The starting design is a 113-residue nanobody (VHH) that sits against molybdopterin-guanine dinucleotide biosynthesis protein A, from unclassified Bacteroidota, using all three CDR loops and part of its framework. All structures and outcomes here are computed predictions, untested by experiment.

Target sequence: MKHLIVKIKSVTVPELYKISILFDDGKKQTIDLESILFGPLYGPLKDAKLFKQVQVDPEVTTVVWPNGADFDPATLYNWSKYESELKERASKWL

Starting nanobody sequence: QVQLQESGGGLVQAGGSLRLSCAASGNIEIIFMMGWYRQAPGKEREFVAAIFRSGRTVYADSVKGRFTISRDNAKNTVYLQMNSLKPEDTAVYYCASNGGIYWGQGTQVTVSS

Structure prediction before any mutation:
Amino acid sequence: MKHLIVKIKSVTVPELYKISILFDDGKKQTIDLESILFGPLYGPLKDAKLFKQVQVDPEVTTVVWPNGADFDPATLYNWSKYESELKERASKWL
Amino acid sequence: QVQLQESGGGLVQAGGSLRLSCAASGNIEIIFMMGWYRQAPGKEREFVAAIFRSGRTVYADSVKGRFTISRDNAKNTVYLQMNSLKPEDTAVYYCASNGGIYWGQGTQVTVSS
Repeated sequence: MKHLIVKIKSVTVPELYKISILFDDGKKQTIDLESILFGPLYGPLKDAKLFKQVQVDPEVTTVVWPNGADFDPATLYNWSKYESELKERASKWL
Repeated sequence: QVQLQESGGGLVQAGGSLRLSCAASGNIEIIFMMGWYRQAPGKEREFVAAIFRSGRTVYADSVKGRFTISRDNAKNTVYLQMNSLKPEDTAVYYCASNGGIYWGQGTQVTVSS
């Protein structure tokens, strides 16, 4: 299976820990990131001020937060396929 | 399912170098970043380095300038080049993806003085 190549054109934050993304093929998707915000890179994103500062980096065409955290556009594009597994495994962080 | 396989650990004298590898297989499209963590005896697991699919890298302060993480996208493999090793770098090194959602089995690195 080939890795899907998509680019993110824009991002907004409709609710805390959710991002709404427009992809370069016109697809729009809202993604709930709350369950995976843990560890030294993604855990700081639980701070509402930091989370809301997400932007599209025009050079790599993906979402980036000020602390350098980012996500792969293809994973976000297919989030519904992966969400249950990601949430289940993330729940083991205690 | 994602499987992570580490290799490259071993015994090395202080000041020496090692290169760790982590090959990912299975449903690799779910992976949005890969990285290395380590756990020394009697201590909590700590972050070492990460690389995103974008190519961005992040390092723990204790390893900056000595360790370099890199990736071969065609092989779905990340590498950790560890230079100027110190006895305090002795630990089991774990490959992890997505900030710790998937884990490898660990590879021992022992730095003798």

Numbering is sequential along each chain, not by an antibody scheme. In CDR1, Ile30 rests on a target helix and Phe32 lies against the target's Tyr42 and Phe71. CDR2 faces loops bearing the target's Leu41, Asp70 and Asp72, while Ile101 of CDR3 meets its Phe38, Leu86 and Arg89. Each candidate is made from, and compared with, the best design so far, called the working design.

The first candidate carries Glu29Pro in CDR1, where the glutamate touches the target's Met1 and hydrogen-bonds to Tyr82 and, through the backbone, Thr75. Swapped into the working design, the change has little effect on predicted binding and is not kept. Proline only grazes Thr75 and Tyr82, suggesting that these hydrogen bonds are dispensable or that a stiffer loop offsets their loss.

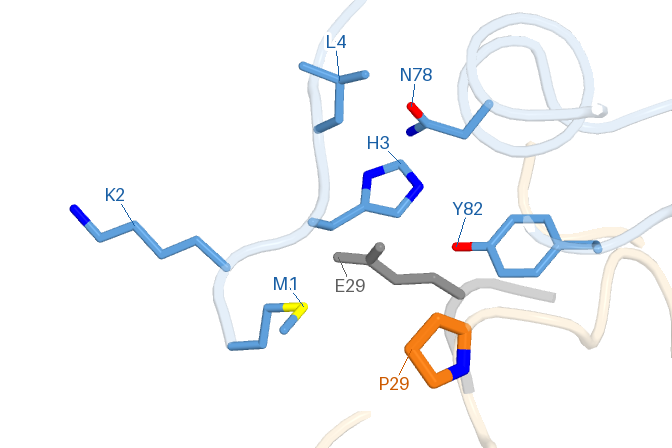
Glu29Pro, with the old side chain in gray, the new one in orange, and target residues including Met1, Asn78 and Tyr82 in blue. Throughout, dashed lines are the polar contacts of just the one model drawn; only those that persist from model to model count as bonds in the text.

Arg53Gln replaces a CDR2 arginine that lies against the target's His3 and forms a salt bridge with Asp72. The mutant is expected to bind more avidly and becomes the working design. Glutamine still touches Asp72, and the binder's Asn27 gains a hydrogen bond to target Tyr82, although binder positions 53 and 56 both lose their salt bridges. A smaller, neutral residue may let the loops settle more favorably.

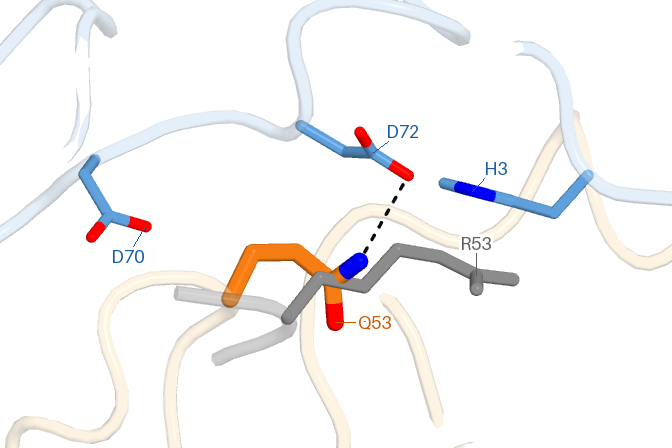
Arg53Gln beside the target's His3, Asp70 and Asp72.

Ile31Val+Phe52Leu alters a CDR1 residue with a backbone hydrogen bond to target Thr75 and a CDR2 ring resting on target Leu41, Tyr42, Gly68 and Ala69. The pair is a predicted setback for binding and is dropped. Val31 makes no stable contact, and Leu52 reaches Asp70 but leaves Tyr42 and Gly68. Lost ring packing is a plausible cause, though this candidate cannot separate the two replacements.

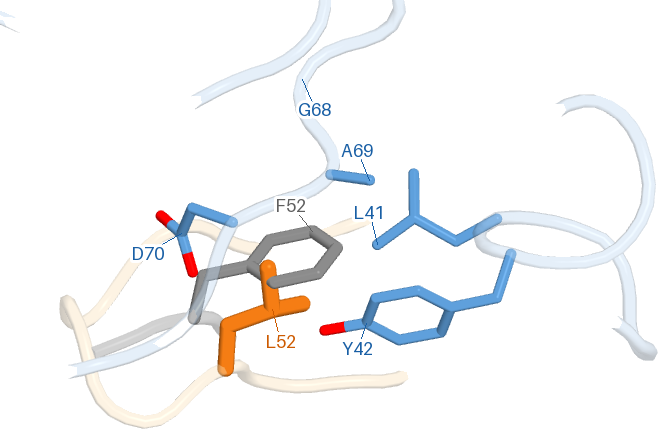
Phe52Leu among the target's Leu41, Tyr42, Gly68, Ala69 and Asp70.

Glu29Phe puts an aromatic ring where the glutamate now touches the target's Ala74 and hydrogen-bonds to Thr75, Asn78 and Tyr82. Computed affinity falls sharply relative to the working design, so Glu29 stays. No reliable bound arrangement emerges, leaving no contacts to interpret, but the ring may be too bulky for this site.

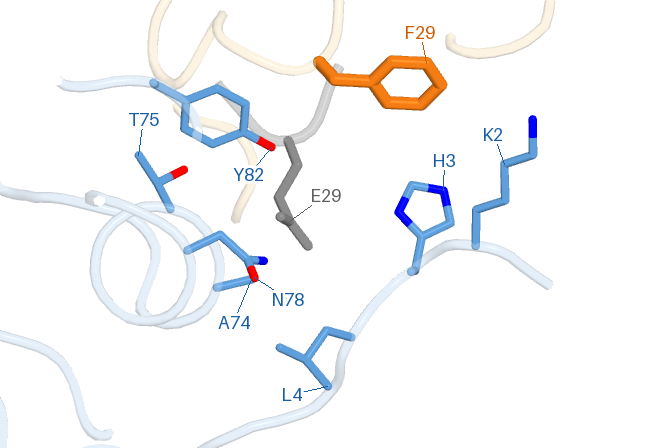
Glu29Phe near the target's Ala74, Thr75, Asn78 and Tyr82.

Ile30Ser shortens the CDR1 side chain that lies on the target's helical Tyr82, Glu85 and Leu86. The change is predicted to impair binding severely and is discarded. The nanobody can no longer be placed with confidence, probably because a small polar residue cannot cover the nonpolar surface that isoleucine buries.

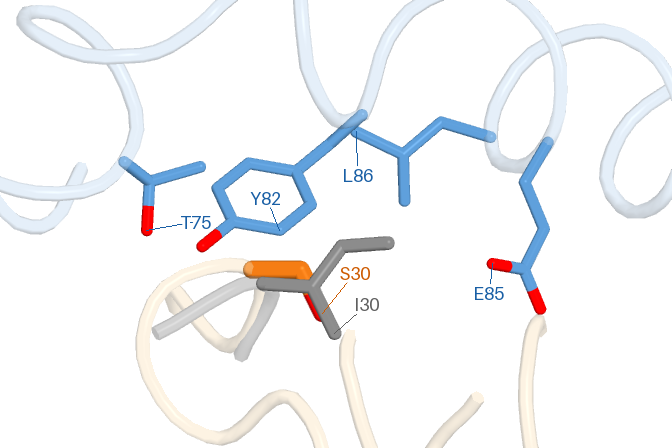
Ile30Ser with the target's Thr75, Tyr82, Glu85 and Leu86.

Phe52Val removes the CDR2 ring from the target's Leu41, Tyr42, Gly68 and Ala69. This mutant is expected to bind less avidly than the working design, which keeps Phe52. Valine touches only Leu41 and Asp70, and the binder's Phe32 slips away from target Asp72 and Thr75. Like leucine, valine seems too small to span this patch.

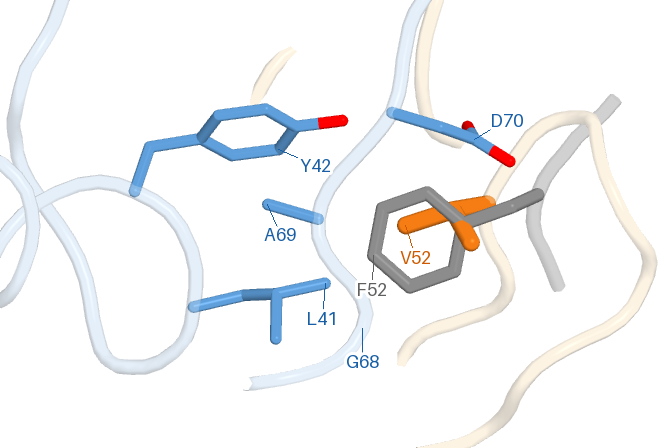
Phe52Val facing the target's Leu41, Tyr42, Gly68, Ala69 and Asp70.

Arg56Trp replaces a CDR2 arginine that now touches only the target's Gly68. Introduced into this binder, it is a predicted improvement and is carried forward. Tryptophan lies across both Asn67 and Gly68. The gain could come from broader contact with that loop, or from removing a flexible, charged side chain that no longer has a salt-bridge partner.

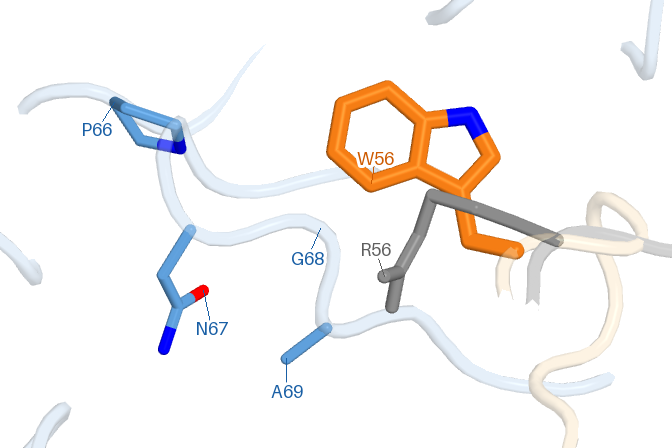
Arg56Trp alongside the target's Pro66, Asn67, Gly68 and Ala69.

Glu29Tyr exchanges the glutamate bonded to the target's Thr75, Asn78 and Tyr82 for a ring bearing a hydroxyl. Modelled affinity drops far below that of the working design, and the candidate is set aside. As with phenylalanine, no dependable complex is obtained. Since proline is tolerated here, aromatic bulk is a likelier cause than the lost charge.

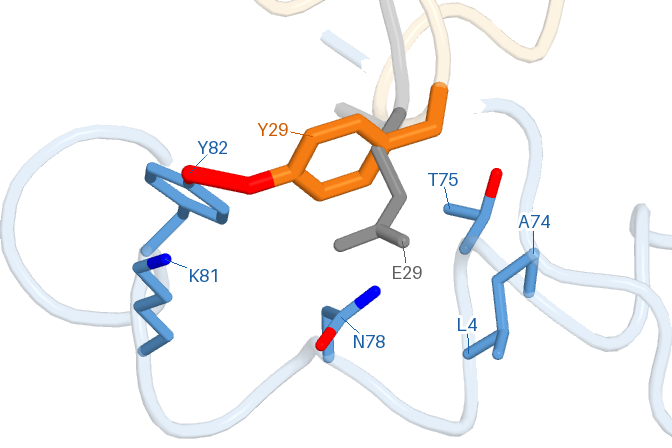
Glu29Tyr near the target's Ala74, Thr75, Asn78, Lys81 and Tyr82.

Ile31Val, now alone, trims a residue whose only link to the target is a backbone hydrogen bond with Thr75. The change leaves predicted binding about the same and is not adopted. Valine merely brushes Asp72 and Thr75. This side chain appears to contribute little, which points to Phe52Leu as the costly half of the earlier pair.

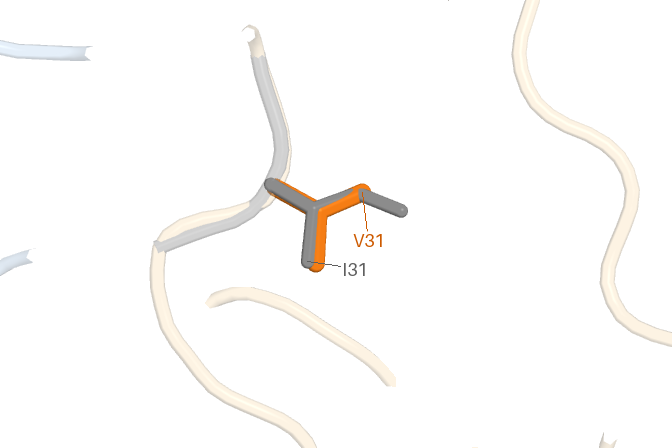
Ile31Val, with no target residue close enough to be drawn.

Ser54Ala+Val58Ser changes two CDR2 residues: Ser54 touches target Val60 and hydrogen-bonds to Asp70 through both side chain and backbone, while Val58 rests on target Leu41. The double mutant is expected to bind more avidly and becomes the working design. Ala54 keeps the Val60 contact and the backbone bond, Ser58 scarcely reaches Leu41, and the binder's Gln53 gains contact with Asp70. Closer seating of the loop may help, but this candidate alone credits neither replacement.

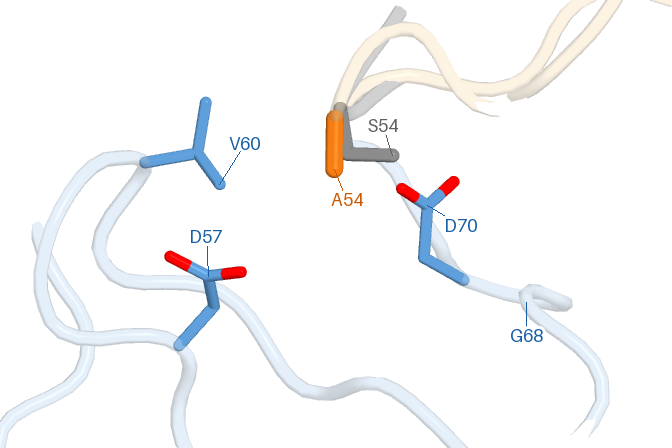
Ser54Ala with the target's Asp57, Val60, Gly68 and Asp70.

Ala54Ser returns the hydroxyl to the residue beside target Val60 and Asp70, leaving the binder's Ser58 in place. It is a setback for computed binding, so Ala54 stays. The side-chain hydrogen bond to Asp70 returns, but the binder's Gln53 loses its packing there and touches target Pro73. Alanine itself therefore appears useful, perhaps because close fit outweighs a hydrogen bond that must compete with water.

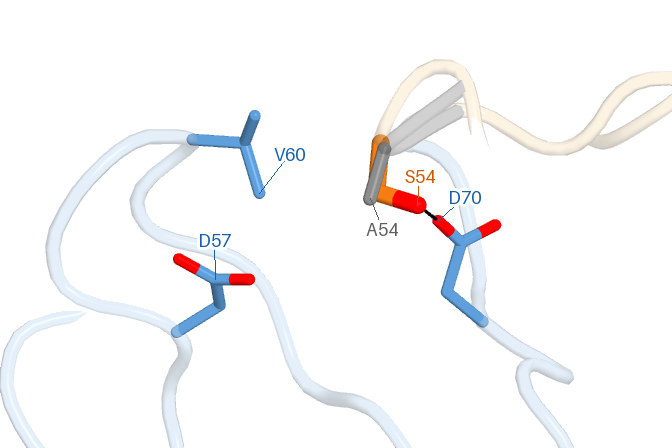
Ala54Ser beside the target's Asp57, Val60 and Asp70.

Met33Glu introduces an acid where a CDR1 methionine lies against the target's Leu41 and Tyr42. Predicted affinity rises relative to the working design, and the replacement is kept. Glutamate touches the same residues, presumably through its methylene groups, so the contacts do not explain the gain.

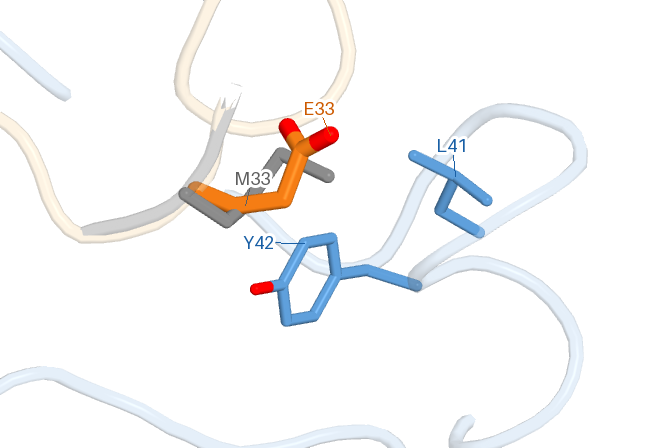
Met33Glu next to the target's Leu41 and Tyr42.

Gln53Arg restores arginine where glutamine lies along the target's Asp70, Phe71 and Asp72. Swapped into the working design, it weakens modelled binding and is dropped. Arginine keeps a backbone bond to Asp70 and regains the Asp72 salt bridge, but packs against Asp72 alone, and the binder's Asn27 loses its hydrogen bond to target Tyr82. Both directions of this exchange suggest that fit matters more here than charge pairing.

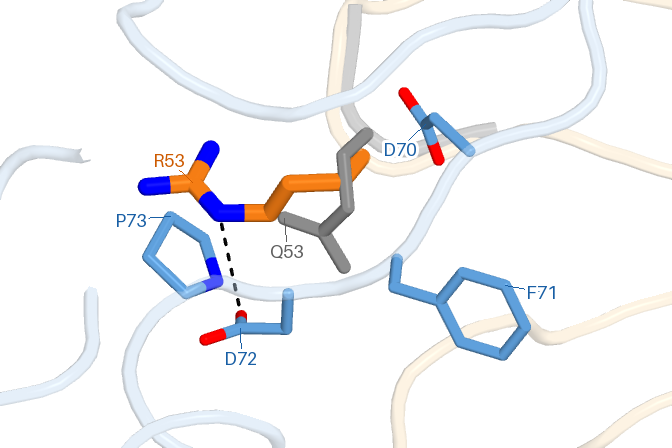
Gln53Arg along the target's Asp70, Phe71, Asp72 and Pro73.

Phe32Ile replaces the CDR1 ring nestled among the target's Ile36, Tyr42, Phe71, Asp72 and Thr75. The mutant is expected to bind far less avidly, and Phe32 is retained. No trustworthy placement on the target is found. A shorter, branched side chain probably cannot fill this partly aromatic pocket as a flat ring does.

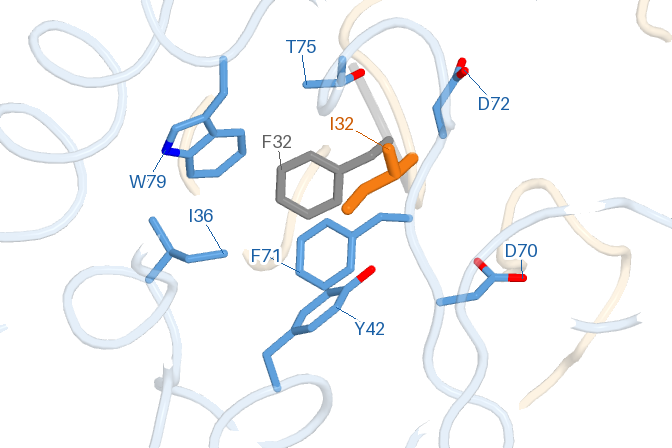
Phe32Ile, laid onto the working design's pose, among target residues including Ile36, Tyr42, Phe71 and Trp79.

Ile101Val takes one carbon from the CDR3 residue that contacts the target's Ile36, Phe38, Leu86, Arg89 and Ala90. It is a predicted setback for binding and is not carried forward. Valine stays against Phe38 and Arg89, adding a backbone hydrogen bond to the latter, but no longer reaches Ile36, Leu86 or Ala90. The hydrophobic patch seems to need isoleucine's extra length.

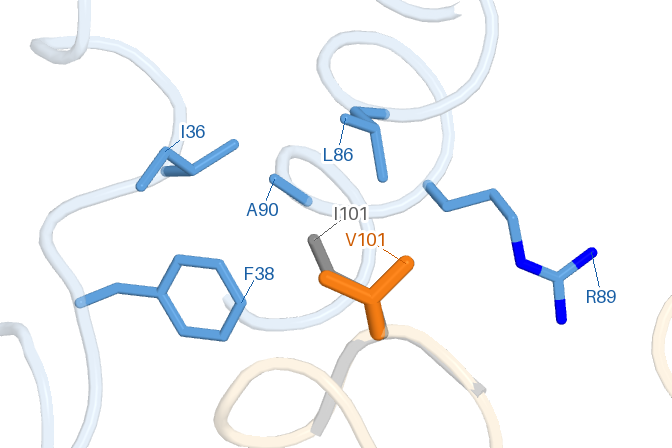
Ile101Val with the target's Ile36, Phe38, Leu86, Arg89 and Ala90.

Asn27Leu+Trp56Ser replaces a CDR1 asparagine hydrogen-bonded to target Tyr82 and the tryptophan that covers target Asn67 and Gly68 and now bonds to the Asn67 backbone. Computed affinity roughly matches that of the working design, which stays unchanged. Leu27 still touches Tyr82 and Ser56 touches Gly68, but both hydrogen bonds disappear. The binder's Phe32 gains target Trp79, while its Ile30 loses target Glu85. The replacements may offset each other, or the earlier gain at position 56 may owe more to removing arginine than to adding tryptophan.

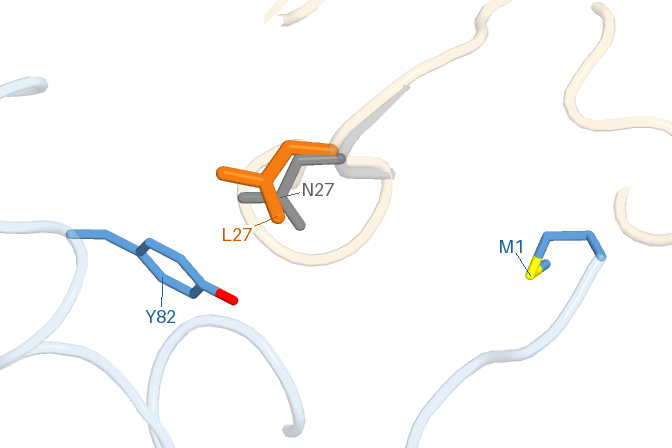
Asn27Leu near the target's Met1 and Tyr82.

The best design overall carries Met33Glu+Arg53Gln+Ser54Ala+Arg56Trp+Val58Ser. It is predicted to bind far better than the starting nanobody, and its interface is modelled with confidence.

Final nanobody sequence: QVQLQESGGGLVQAGGSLRLSCAASGNIEIIFEMGWYRQAPGKEREFVAAIFQAGWTSYADSVKGRFTISRDNAKNTVYLQMNSLKPEDTAVYYCASNGGIYWGQGTQVTVSS

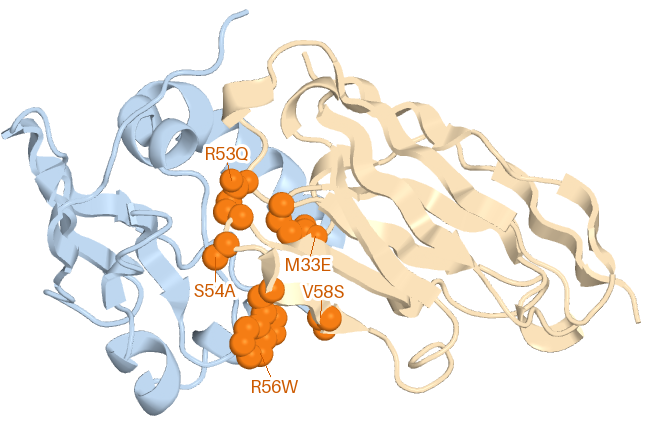
The whole final complex, with the target in pale blue, the binder in pale orange and the side chains that differ from the start as orange spheres.

Against this target, the predictions favor a binder built on well-fitted hydrophobic side chains. These are Ile30 on the target's Tyr82 and Leu86, an aromatic Phe32 by its Tyr42 and Phe71, an aromatic Phe52 across its Leu41 and Ala69, and Ile101 reaching its Ile36, Phe38 and Ala90. Every smaller residue tried at these positions lowers predicted binding, most severely at 30 and 32. The binder's Phe47, Tyr102 and Trp103 extend the interface, though their preferences are untested.

Around that core, the predictions favor neutral glutamine at binder position 53 and alanine at 54, with backbone hydrogen bonds to the target's Asp70. They also prefer glutamate to methionine at 33 and tryptophan to arginine at 56, although tryptophan may not be essential and the separate value of Ser58 is unknown. They argue against aromatic residues at position 29, where glutamate or proline serves, and against placing arginine at 53 or serine at 54 simply to pair with the target's aspartates. In both of those cases, the design without the extra polar bond has the better predicted affinity.